User: The target is a CBS domain-containing protein from a Saprospiraceae bacterium, possibly just one domain of it: MEKFVPVEAIMSTFPLSIMPDTQLDKINAIFEHHLFHHLPVVNELNILQGIISKEDLLRLTAVRHHFSEEAYKSITAHDIMTSKVFTIGPRESIEQAANIFLDQYFHALPVVDHGRLVGIVTTYDLLKFQFRPNAYSTKNGLGFYDQ

The starting design is a 69-residue minibinder: MTEEEVLEDAGLDMGPEAREMIPEMLKNPPVQQALQNAIEASKQGPAAYKEARRKFVVAYIKRYAELMQ

Predicted structure:
Amino acid sequence: MEKFVPVEAIMSTFPLSIMPDTQLDKINAIFEHHLFHHLPVVNELNILQGIISKEDLLRLTAVRHHFSEEAYKSITAHDIMTSKVFTIGPRESIEQAANIFLDQYFHALPVVDHGRLVGIVTTYDLLKFQFRPNAYSTKNGLGFYDQ
Amino acid sequence: MTEEEVLEDAGLDMGPEAREMIPEMLKNPPVQQALQNAIEASKQGPAAYKEARRKFVVAYIKRYAELMQ
């Protein structure tokens, strides 16, 4: 008897995403104004193309002073994204998501249905569900940044 | 174009520390390949060169960030 909780039950829905031609400075601004650490890259049909981590972006930014502003302004999401992305379906189990995280060195997993991005699930989402299942209740309407 | 001309045009030699790294950076096969692609593209026309130069710049910066972490 398997306990079955689908990923869609705990995932963040309507994740902010960007297009492949989005320039580095805009990507920086997005991460500066949000608490999330991963940014999916989608095409105009909302088909997942890749993912960018805040860590990857911070690494590039740390060496920015060694290069011209023009060099950095030419960098796009397509240039820096991870394009071979592990994904999971919305009806697959949270156990399946956990197994992927245990085998890999990333902390966020795009949730994809027929190629289209429908959510993002994180290792934090799994921990929160496993140890604080009541935390999926909305807190007094303020919202929070760790979905 | 020559290697030196592409390097100057790409704006990758910002100061003595960056200039010192160029020989090591050019040993990296993806960086070297992107440089050679830009040299070849310079023979094909301005649009081809601009895109190949951009890819070389990206490859260079990514490698530099790897080495400095």

Where do they meet?

Reply: Binder helix 4 lies along target R59, L60, V63, H66, F67, A71, Y72, S74, I75 and D79. Binder L12, M14 and E17 add contacts around target H66, F67 and S68. All structures and binding outcomes here are computed, not measured.

User: In the first trial, is the version with Q33->E and V58->I a better binder than the starting design?

Reply: Yes, it is predicted to be better, and it becomes the incumbent. On helix 4, V58 touches target D79, while the larger isoleucine also reaches I75. Position 33, on helix 3, has no lasting target contact either way. Binder M14 loses target H66, and binder V57 loses A71. The added hydrophobic packing may explain the gain, but neither replacement is tested alone.

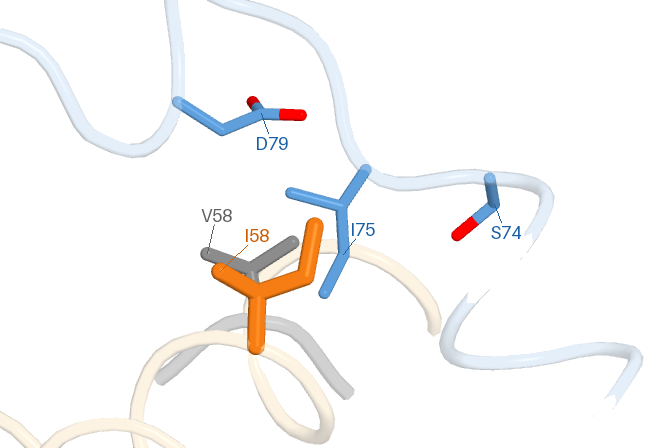
V58->I beside target S74, I75 and D79, with the old side chain gray, the new one orange and target residues blue. Here and below, any dashes link polar atoms that lie close in one sampled model; the text counts only contacts that most of the models share.

User: Weaker or stronger: the binder with I58->R and Y60->W?

Reply: Much weaker, by prediction. In the incumbent, I58 rests against target I75 and D79, and binder Y60 against target F67. The variant has no reliable placement, so its contacts are unknown. Either bulkier side chain might fit badly.

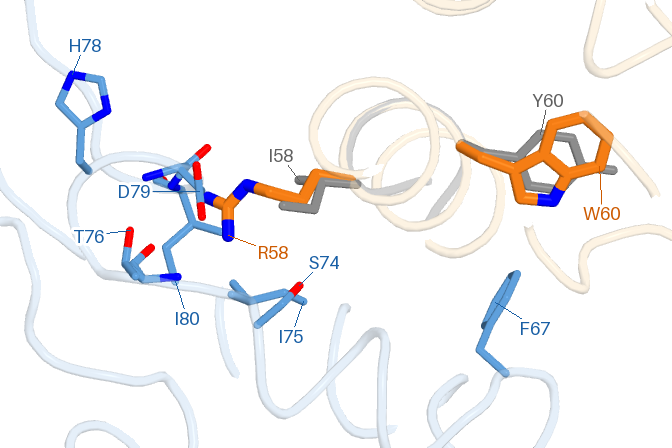
I58->R and Y60->W, overlaid on the incumbent's pose near target F67, I75 and D79.

User: Would I61->Y help or hurt the interaction?

Reply: It is expected to hurt badly. I61, in the middle of the helix 4 face, nestles against target F67 and Y72. Tyrosine touches H66 and F67 instead, and the binder shifts. Some new contacts form, but binder L12 and Y60 both leave target F67. The ring seems too large for this spot.

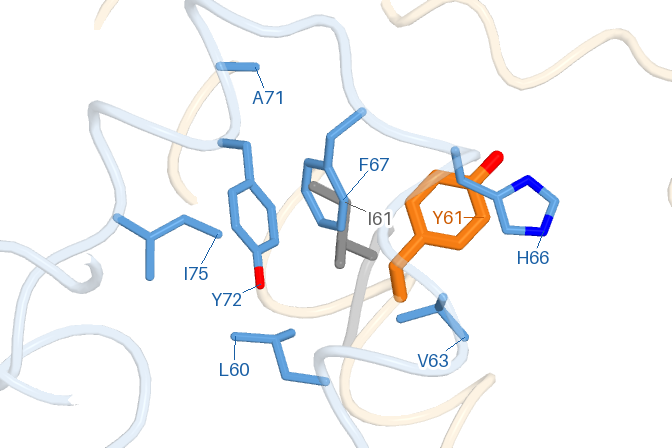
I61->Y among target H66, F67, Y72 and I75.

User: Might the variant with R54->Y and I58->N be expected to bind more poorly?

Reply: Yes, far poorer binding is expected. R54, on helix 4, hydrogen-bonds to the backbone of target S74 and forms a salt bridge with D79. Tyrosine cannot supply that charge, and asparagine removes a hydrophobic side chain beside target I75. With no dependable pose, both explanations remain inferences.

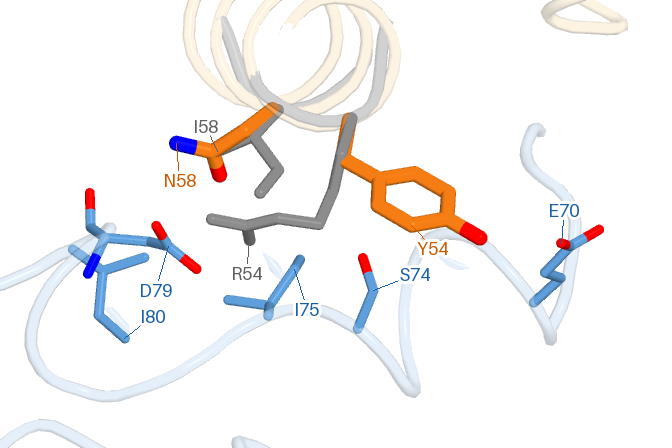
R54->Y and I58->N, superimposed on the incumbent's pose near target S74, I75 and D79.

User: Say whether I61->V hurts or helps binding.

Reply: It hurts greatly in the prediction. Valine keeps target F67 but loses Y72. Binder I58 also leaves target I75, and R54 loses its hydrogen bond to S74, although binder M14 and V57 regain their starting contacts. With both tyrosine and valine faring badly, this position appears to need a close fit in size.

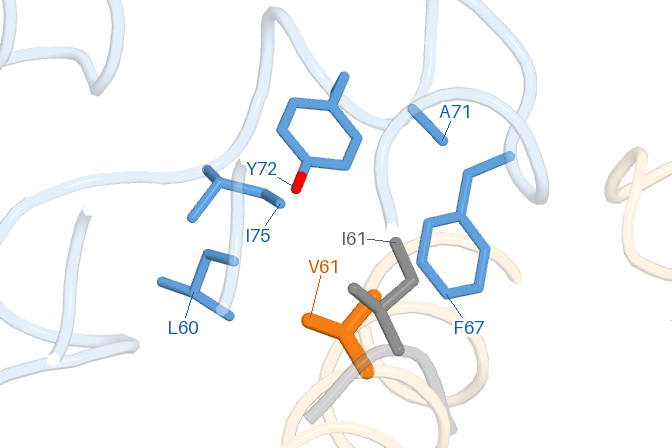
I61->V beside target F67, Y72 and I75.

User: Is the R54->K version a better binder than the incumbent?

Reply: No, it is predicted to be far poorer. Lysine keeps the salt bridge to target D79 and still touches S74, but the backbone hydrogen bond goes. Binder A65 also loses target R59. Positive charge alone seems insufficient, perhaps because arginine's broad guanidinium group can engage both partners at once.

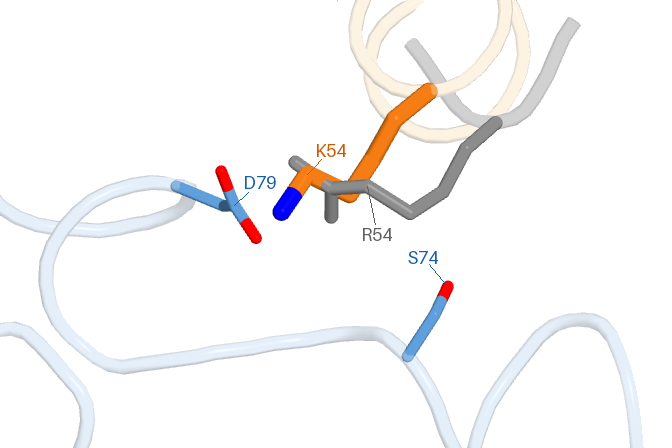
R54->K next to target S74 and D79.

User: Weaker or stronger: the binder with F56->Y?

Reply: Much stronger, as modelled, and this becomes the incumbent. Neither ring holds a steady target contact from this helix 4 position. Elsewhere, binder D13 on helix 1 now packs against target S68 and makes hydrogen bonds with it, including one between backbones, while binder L12 leaves target F67. The added hydroxyl may alter how the binder's helices sit together, but the contacts do not show how.

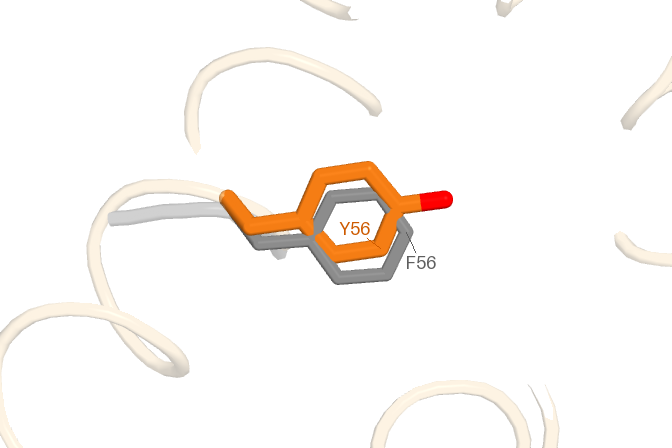
F56->Y, with no target residue near enough to be drawn.

User: Would E17->H help or hurt?

Reply: It is predicted to hurt severely. E17, on helix 2, lies against target H66, and the variant cannot be placed with confidence. Glutamate may suit a histidine neighbour better than a second histidine does, though the known contact is only packing.

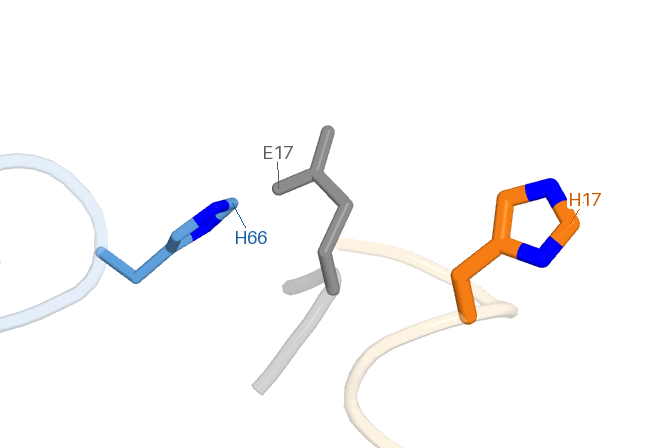
E17->H, laid onto the incumbent's pose beside target H66.

User: Might R54->F with I61->V be expected to bind more poorly?

Reply: Yes, much poorer binding is expected. Phenylalanine touches target A71 and S74 but gives up arginine's hydrogen bond and salt bridge. Valine retains both target F67 and Y72 this time. The lost polar bonds plausibly matter, but I61->V is already costly alone, so the blame cannot be divided.

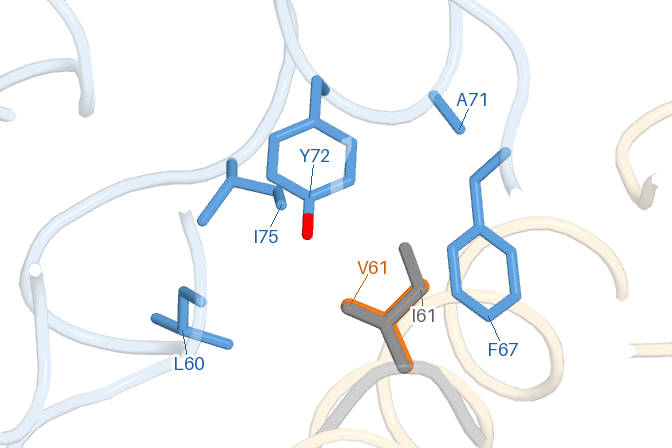
I61->V, one of the two replacements, among target F67, Y72 and I75.

User: Say whether D13->T with Y60->W hurts or helps.

Reply: It hurts, according to the prediction. Threonine keeps the backbone pairing with target S68 but loses aspartate's other hydrogen bond there and its packing on S68 and A71. Tryptophan touches target F67, as tyrosine does. The losses at position 13 may outweigh removing a negative charge near target E70, though tryptophan could also contribute.

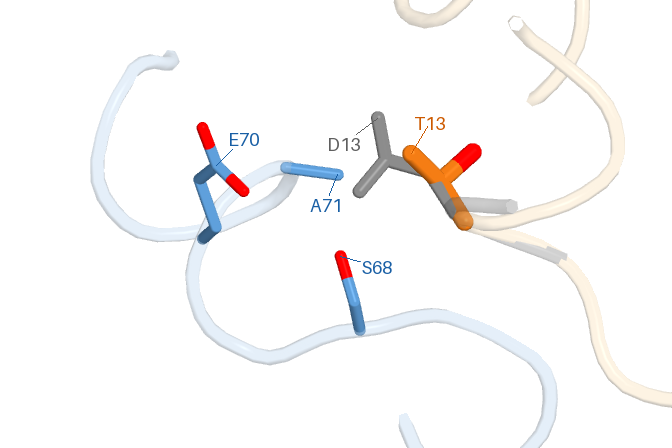
D13->T near target S68, E70 and A71.

User: Is the version with E17->F and Y64->R better than the incumbent?

Reply: No, its predicted binding is far poorer. Binder E17 touches target H66, while Y64 on helix 4 spreads across target V63, H66 and F67. No trustworthy pose emerges for the variant. Arginine seems ill suited to that largely nonpolar patch, but losing E17 could be enough by itself.

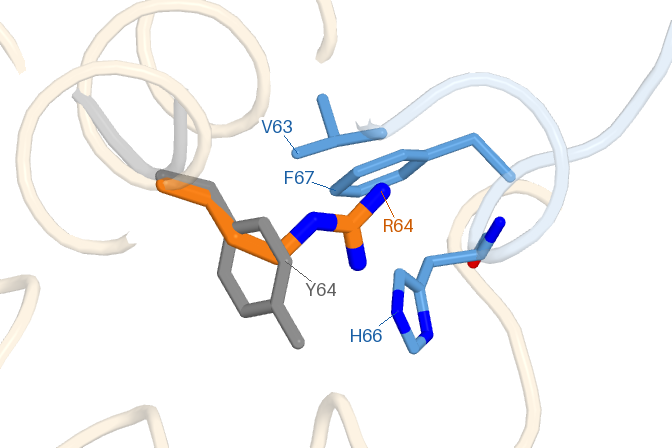
Y64->R, overlaid on the incumbent's pose by target V63, H66 and F67.

User: Weaker or stronger: the binder with K62->F and A65->K?

Reply: Far weaker, as computed. On helix 4, K62 hydrogen-bonds to the backbone of target D79, and A65 sits against target R59 and L60. The variant's placement is uncertain. Phenylalanine's side chain cannot donate that bond, and lysine may crowd the site or repel target R59.

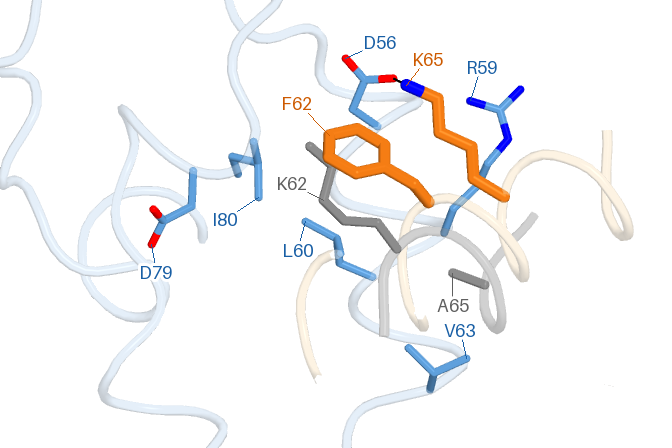
K62->F and A65->K near target R59, L60, D79 and I80.

User: Would V57->T with I58->N help or hurt?

Reply: It is expected to hurt. Position 57 only grazes target A71 with either residue. Asparagine keeps target I75 and D79 and adds hydrogen bonds to S74 and D79. Binder I61 trades target Y72 for A71 and I75, and binder K62 swaps its hydrogen bond for contact with target I80. The new bonds may not repay the cost of shedding water and disturbing those neighbours.

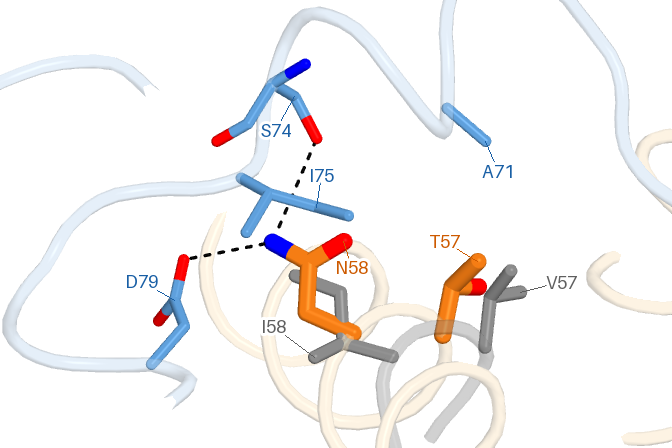
V57->T and I58->N beside target A71, S74, I75 and D79.

User: Might the A18->V variant be expected to bind more poorly?

Reply: No, binding should be similar in the prediction, so the incumbent stays. A18 on helix 2 touches target F67, and valine also reaches H66. There appears to be room for it, with no clear benefit.

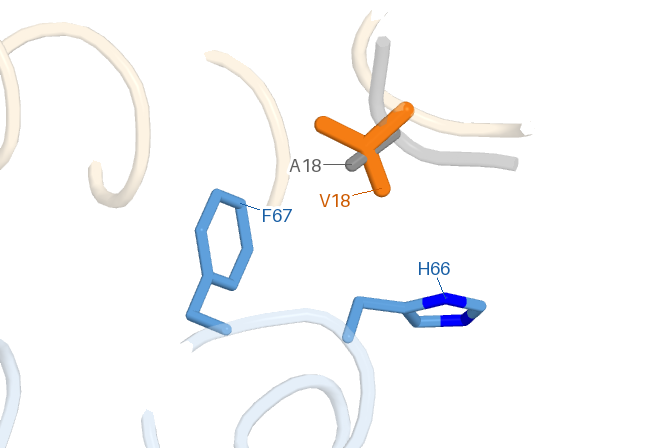
A18->V next to target H66 and F67.

User: Say whether Y60->E hurts or helps.

Reply: Neither, as modelled, and the replacement is not kept. Tyrosine packs against target F67, whereas glutamate only brushes it. This contact seems dispensable, perhaps because several other binder residues surround that ring.

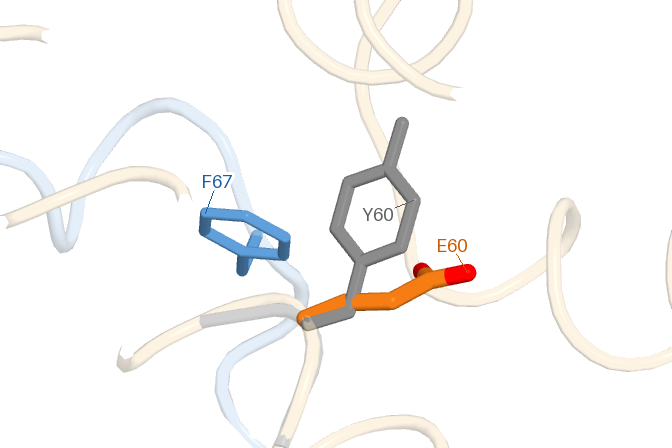
Y60->E beside target F67.

User: Is the version with M14->L and V57->A better than the incumbent?

Reply: No, it is predicted to be poorer. Leucine keeps methionine's contact with target F67 from the loop after helix 1, and position 57 still just skims target A71. However, binder D13 loses a hydrogen bond to target S68 and its packing on S68 and A71. Either replacement might unsettle that stretch.

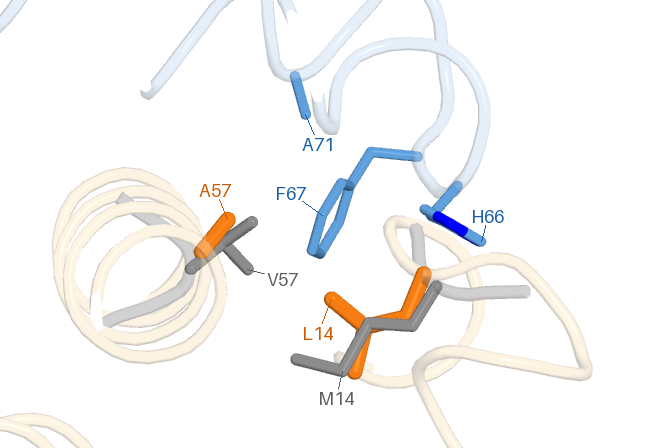
M14->L and V57->A near target H66, F67 and A71.

User: Which design is best overall, and what does this target want?

Reply: The best carries Q33->E, F56->Y and V58->I, and is predicted to bind far better than the start, with a confidently modelled interface: MTEEEVLEDAGLDMGPEAREMIPEMLKNPPVQEALQNAIEASKQGPAAYKEARRKYVIAYIKRYAELMQ

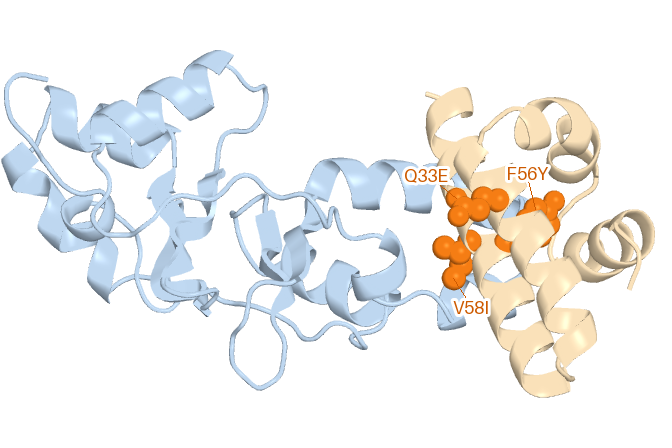
The final complex, with the target pale blue, the binder pale orange and side chains that differ from the start as orange spheres.

The predictions favor a closely fitted hydrophobic face on binder helix 4, with I61 against target F67 and Y72. They also support I58 by target I75, aromatic Y64 over target V63, H66 and F67, and small A65 by target R59 and L60, though only from paired replacements.

Around that face, they favor binder R54 bridging target S74 and D79, and E17 beside target H66. With less certainty, they favor K62 at the backbone of target D79 and D13 against target S68. Binder Y56 helps without steady contact, while position 18 tolerates valine and position 60 glutamate.

Avoid tyrosine or valine at binder position 61, lysine at 54 and histidine at 17, and do not assume that an extra contact or hydrogen bond means stronger predicted binding.